User: The target is a cupin-superfamily mannose-6-phosphate isomerase from Pseudonocardia: MDELVRGHDDGDPERWDDAVGGTLTFRALFGRTLTATSDLTAGVAEFAPGEHLAAHWHHAAEIYLVTAGHGTVRLGDDLLDVRAGSTVFVPGGRVHGVRNTGVTPLSVFYVLAADDVADVAYHFTGDDHGPG
The starting minibinder is: QSAAERARDEEEARAAERAFEEFLREYGETRSPASIKFNLFLLYRRLARGMSASLKLKVERIYRRELREYLRRRQ

Co-folded model of the target and the binder:
Amino acid sequence: MDELVRGHDDGDPERWDDAVGGTLTFRALFGRTLTATSDLTAGVAEFAPGEHLAAHWHHAAEIYLVTAGHGTVRLGDDLLDVRAGSTVFVPGGRVHGVRNTGVTPLSVFYVLAADDVADVAYHFTGDDHGPG
Amino acid sequence: QSAAERARDEEEARAAERAFEEFLREYGETRSPASIKFNLFLLYRRLARGMSASLKLKVERIYRRELREYLRRRQ
Repeated sequence: MDELVRGHDDGDPERWDDAVGGTLTFRALFGRTLTATSDLTAGVAEFAPGEHLAAHWHHAAEIYLVTAGHGTVRLGDDLLDVRAGSTVFVPGGRVHGVRNTGVTPLSVFYVLAADDVADVAYHFTGDDHGPG
Repeated sequence: QSAAERARDEEEARAAERAFEEFLREYGETRSPASIKFNLFLLYRRLARGMSASLKLKVERIYRRELREYLRRRQ
């Protein structure tokens, strides 16, 4: 039976570290192989001070809820300060990124309109034209 | 680990290898290296979920080899 209730700190941590795409740790909470889903996948992304996920886009819409810390979200050409309690809606196709601008860990609960993050085609803009 | 378990592990490792190769064949030339690296990593992590430690290690080696070969071709 699939697990339908998970804690914020559940799931196995997955470390990503790349010179272009950024540096973060994330934990999948819901998605294919974890949950019987056809519509949504979700997890928690965590950033140490100074870490970031570089500017990118994908067709799936996304929601963030910042659960701890302080940071900046890029949304198109805008840089928006976020903190615990902030929510962000990212329309499909919109360029976005996340950076921990604080001195404590930044934690972001994310929800993507997809069955699993592996089914989301990530397009990083920094390889071609973007800053950062 | 029994011979039957080793055979199942080998088949699962080959299935993972095919998944990596199919992804790279489909998208590897049309997306940036950073984009491919991230999505291949996500695919690898999804496939590794629930695998035994020994199978995870085998699949990790395949993932690293596939990524290394891909990056070499894109240079």
Where do they meet?

Expert: The binder's second helix and its flanking loops lie across the target's aromatic Trp16, Phe26, Tyr122 and Phe124, bordered by acidic Glu14, Asp18, Asp116 and Asp119. All structures and binding effects here are model predictions, and experiments might show otherwise.

User: Each trial modifies the best binder so far, the reference. What does R46K do, in the second helix?

Expert: Predicted binding is about the same, so the reference stays. Lysine keeps arginine's salt bridge to the target's Asp119. It gives up the one to Asp116 but also avoids a close approach to the like-charged Arg32, and these effects may cancel.

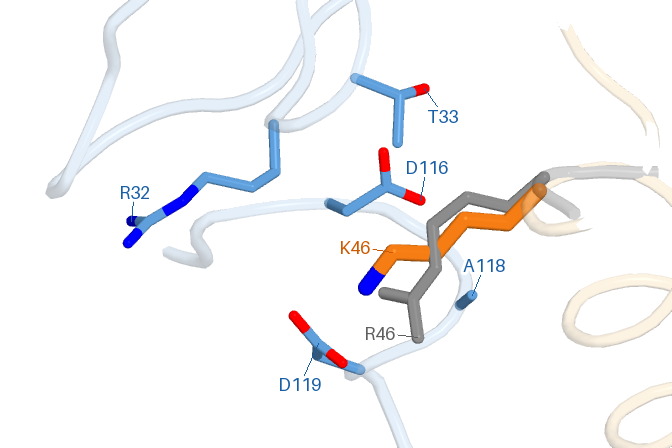
R46K, with the old side chain gray, the new one orange, and target residues including Arg32, Asp116 and Asp119 blue. Throughout, dashed lines are the polar contacts of just the one model drawn; the text goes by what most predictions agree on, which may be fewer bonds.

User: And A34V, early in that helix?

Expert: It is predicted to bind more tightly and becomes the reference. Like alanine, valine touches the target's Val20 and Phe124, and its extra methyl groups probably fill that nonpolar spot better. The binder's Arg31 also gains a hydrogen bond to the target's Tyr122 backbone.

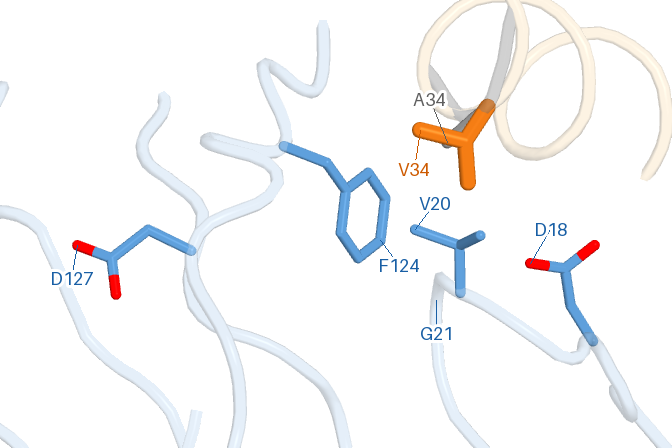
A34V near the target's Val20 and Phe124.

User: What about V34T, F41Q and L42A, along the same helix?

Expert: The modelled interaction gets much weaker. Threonine gains hydrogen bonds to the target's Asp18 and Asp127 but leaves Val20. Glutamine bonds to Glu14 but abandons Trp16 and Phe26, while alanine cannot reach Phe26 or Tyr122. Polar bonds seem a poor exchange for hydrophobic packing, though no replacement can be singled out.

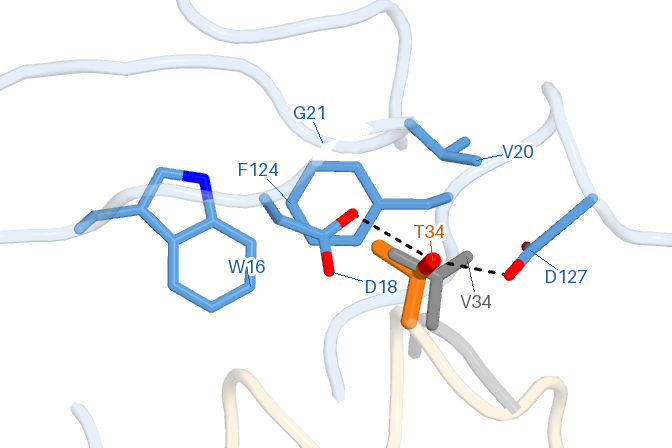
V34T among the target's Trp16, Asp18, Val20, Phe124 and Asp127.

User: How does R45V fare, further down the helix?

Expert: Predicted binding hardly moves, and the replacement is not kept. Valine loses the salt bridge to the target's Glu14 but rests against Glu14 and Phe26. The binder's Lys56 now pairs with Glu14, perhaps compensating.

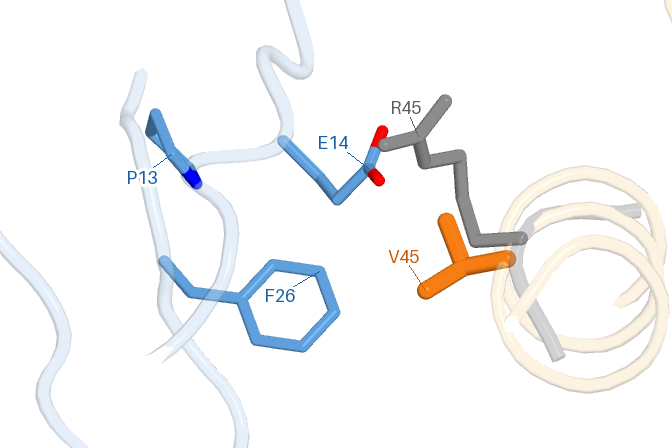
R45V beside the target's Glu14 and Phe26.

User: Next is N39Y, in the middle of the helix.

Expert: That is expected to hurt badly. Asparagine hydrogen-bonds to the target's backbone at Val120 and Tyr122. Tyrosine loses those bonds and engages Ala118 instead, suggesting that a short amide fits this stretch of backbone where a long ring cannot.

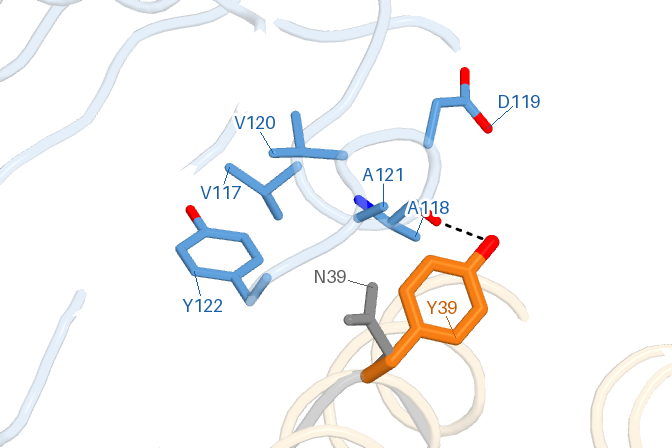
N39Y with target residues Val117 through Tyr122.

User: And its neighbor, F38Y?

Expert: The design is predicted to bind far worse. Both rings contact the target's Trp16, Tyr122 and Phe124, but the binder's Arg31 loses its hold on Ala121, Tyr122 and His123. The added hydroxyl may be costly to bury among aromatics, or may shift the binder.

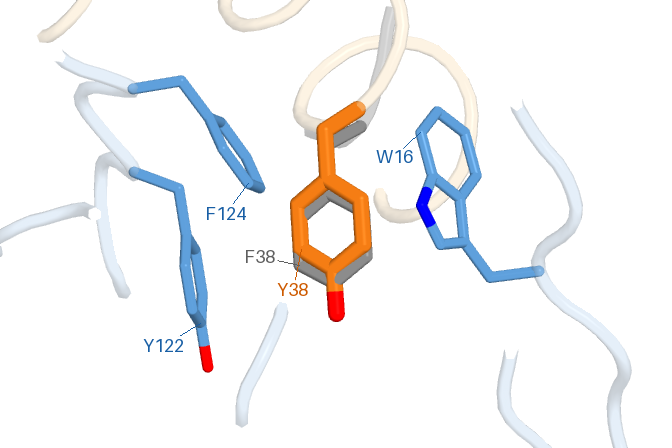
F38Y among the target's Trp16, Tyr122 and Phe124.

User: What happens with V34M?

Expert: The modelled interaction gets weaker. Methionine keeps the target's Val20 and Phe124 and extends to Trp16, Asp18 and Gly21. However, the binder's Arg31 loses Ala121 and Tyr122, and Lys37 stops touching Trp16. The longer side chain may gain its contacts at its neighbors' expense.

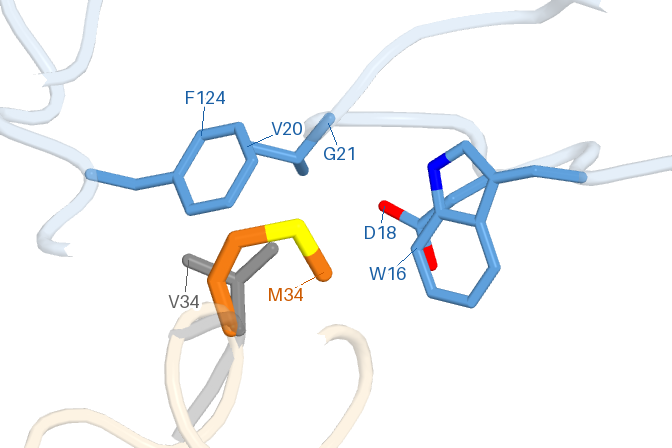
V34M with the target's Trp16, Asp18, Val20, Gly21 and Phe124.

User: How about R46W?

Expert: It is predicted to bind much more weakly. Tryptophan lies against the target's Arg32, Thr33 and Ala118, with no salt bridges to Asp116 or Asp119, and the binder's Arg31 again loses contacts. A bulky, uncharged ring seems ill suited to this charged edge.

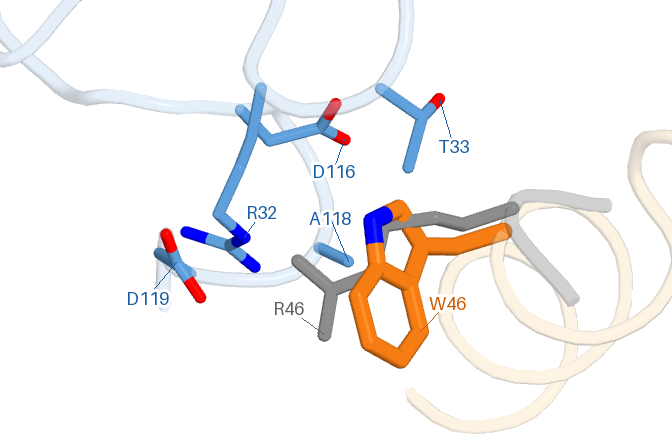
R46W near the target's Arg32, Thr33, Asp116 and Asp119.

User: What of R31I, in the loop before the helix, with L42M and L43I within it?

Expert: Together they are expected to hurt. Isoleucine 31 keeps the target's His123 but loses Ala121 and the Tyr122 backbone bond. Met42 retains Phe26 and Val117 but loses Ala118 and Tyr122. Position 43 only grazes Ala118 either way, so the other replacements are likelier causes.

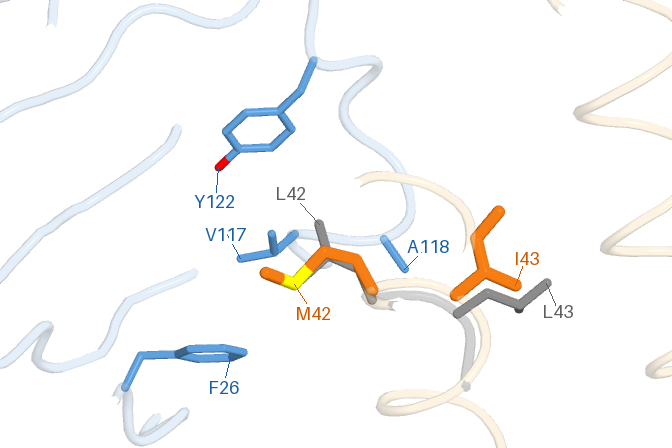
L42M and L43I with the target's Phe26, Val117, Ala118 and Tyr122.

User: Suppose R31M is combined with R45V and R46K.

Expert: The combination is predicted to bind better and becomes the reference, retaining Val34. Met31 lies against the target's Ala121 and His123 without arginine's backbone bond. Val45 touches Glu14 without a salt bridge, and Lys46 keeps Asp119 while losing the Asp116 bridge and the repulsion from Arg32. The binder's Phe38 also reaches the target's Leu53. R45V and R46K each changed little earlier, but R31M is untested alone, so the gain may come from methionine or from the combination.

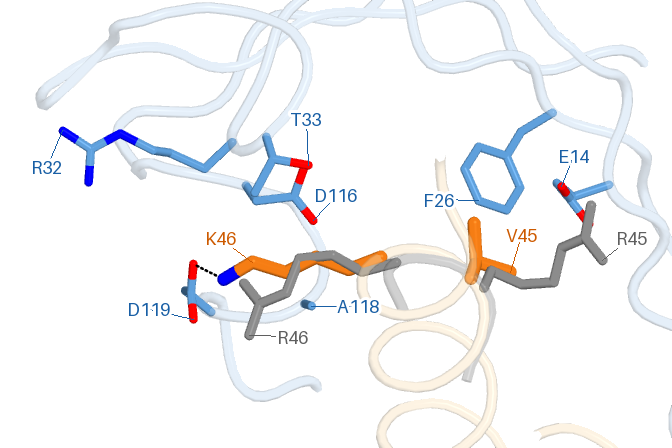
R46K and R45V with the target's Glu14, Phe26, Arg32, Asp116 and Asp119.

User: What do M31E, K37L and N39Y do to that reference?

Expert: Predicted binding is far worse, and the complex has no reliable arrangement from which to read new contacts. The replacements remove the methionine against the target's Ala121 and His123, the lysine paired with Asp18, and the asparagine bonded to Tyr122's backbone. N39Y was already unfavorable alone, so it probably contributes.

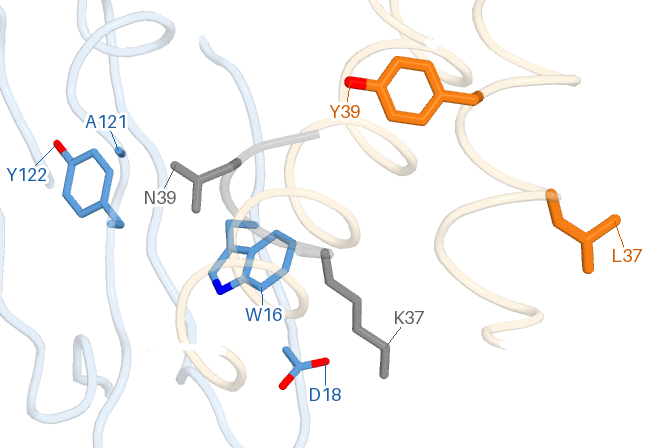
K37L and N39Y laid onto the earlier design's pose, near the target's Trp16, Asp18, Ala121 and Tyr122.

User: And L55A, E60K and I62V, in the third helix?

Expert: The modelled interaction is essentially unchanged, so the reference stays. None of these positions makes lasting contact with the target before or after, which probably explains the tolerance.

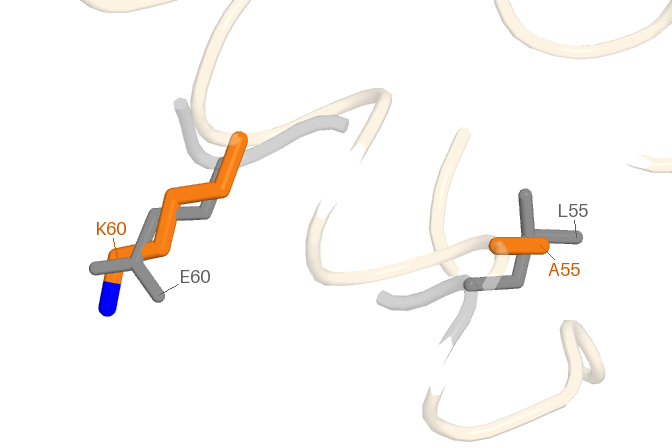
L55A and E60K, with no target residue close enough to draw.

User: Consider M31S and F41S, with R49Y in the loop after the second helix.

Expert: This design is predicted to bind much more weakly. Ser31 lets go of the target, and Ser41 keeps only Trp16, losing Glu14, Arg15 and Phe26. Tyr49 touches Thr33 and Leu34 but lacks arginine's Asp116 salt bridge and Arg32 backbone bond. Any of these losses could matter.

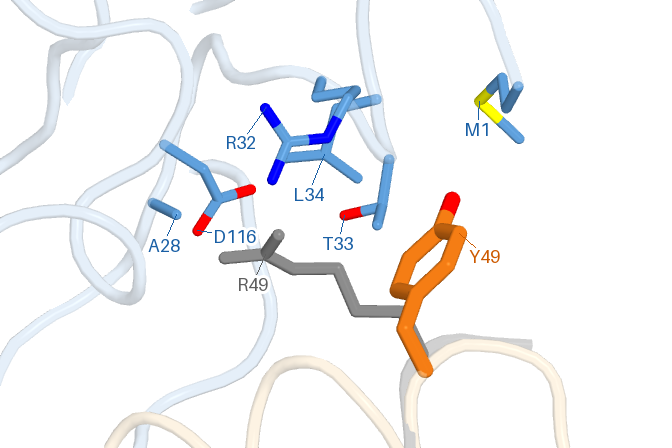
R49Y near the target's Arg32, Thr33, Leu34 and Asp116.

User: What about M31W, P33Y and V34W, around the start of the second helix?

Expert: They are expected to hurt considerably. Trp31 still meets the target's Ala121 and His123, while Trp34 keeps Val20 and Phe124 and adds Gly126. Tyr33 brushes Val20, where proline had no stable contact. These contacts do not explain the drop, though crowding or losing a helix-starting proline might.

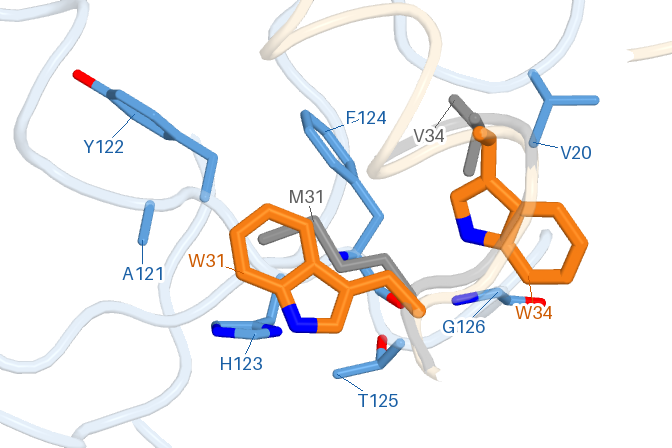
V34W and M31W with the target's Val20, Ala121, His123, Phe124 and Gly126.

User: How do V45R and K46S fare, with K58R in the third helix?

Expert: The design is predicted to bind about as well, and the reference stands. Arg45 restores the salt bridge to the target's Glu14. Ser46 trades the Asp119 bridge for a hydrogen bond to Asp116, and position 58 stays off the interface. Position 46 apparently can do without a positive charge, at least alongside Arg45.

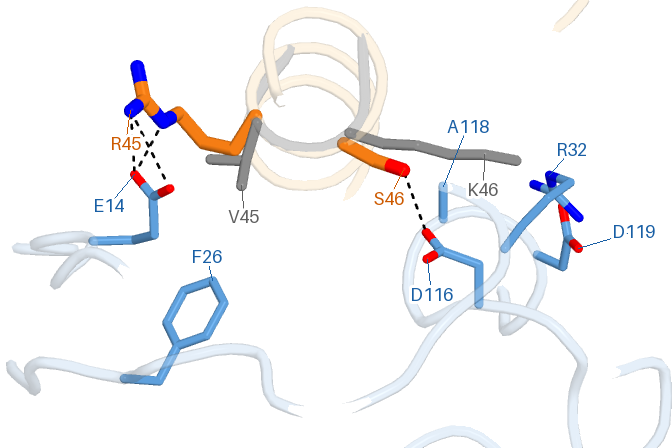
K46S and V45R with the target's Glu14, Asp116 and Asp119.

User: And K37N, V45Y and R49V?

Expert: The modelled interaction weakens. Asn37 replaces the salt bridge to the target's Asp18 with hydrogen bonds to Asp18 and Trp16. Tyr45 spreads from Glu14 to Asp12, Phe26, Arg27 and Ala28. Val49 touches Thr33 and Leu34 but loses the Asp116 bridge and Arg32 backbone bond. The lost charge pairs may outweigh the added contacts, though their effects are not separated.

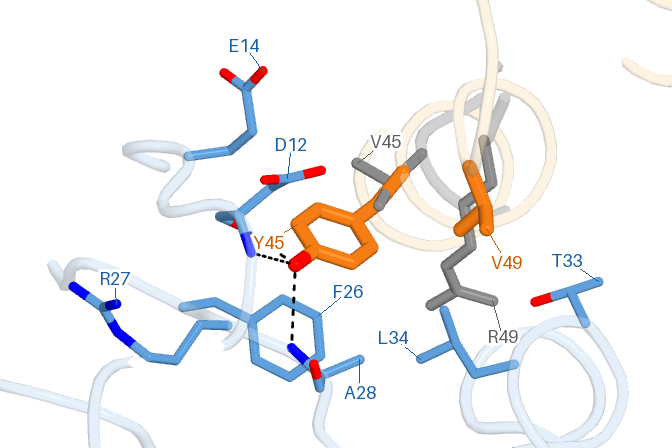
V45Y and R49V with the target's Asp12, Glu14, Phe26, Thr33 and Leu34.

User: Which design is best overall?

Expert: The one carrying R31M, A34V, R45V and R46K, which has a confidently modelled interface and is predicted to bind far better than the start: QSAAERARDEEEARAAERAFEEFLREYGETMSPVSIKFNLFLLYVKLARGMSASLKLKVERIYRRELREYLRRRQ

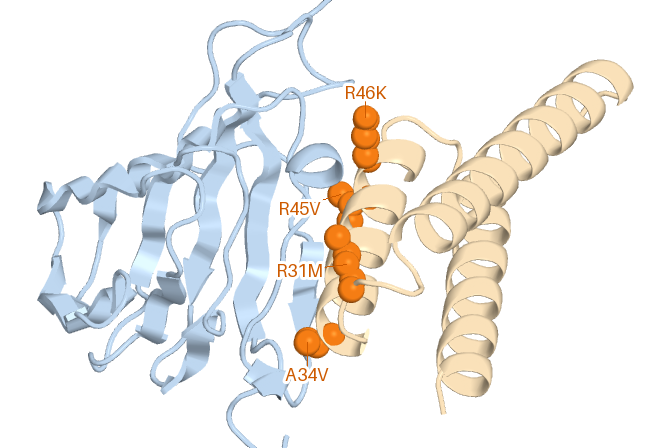
The final complex, with the target pale blue, the binder pale orange, and side chains that differ from the start as orange spheres.

User: What does this target want from a binder?

Expert: The predictions favor a hydrophobic helix face, with the binder's Phe38, Phe41 and Leu42 covering the target's Trp16, Phe26, Tyr122 and Phe124. At binder position 34, compact valine does better than alanine or methionine. Asn39 and Ser35 supply small polar groups for the target's backbone at Tyr122 and Phe124. Met31 suits Ala121 and His123, though its own contribution is uncertain.

At the edges, the predictions favor keeping the binder's Lys37 and Arg49 opposite the target's Asp18 and Asp116, although these, like Phe41 and Leu42, were only replaced in combinations. Binder position 45 accepts arginine or valine, and 46 accepts arginine, lysine or, in one combination, serine. The tested third-helix positions are tolerant.

The predictions argue against tyrosine at 38 or 39, tryptophan at 46, clustered large rings at the helix start, and exchanging the hydrophobic core for small or polar side chains.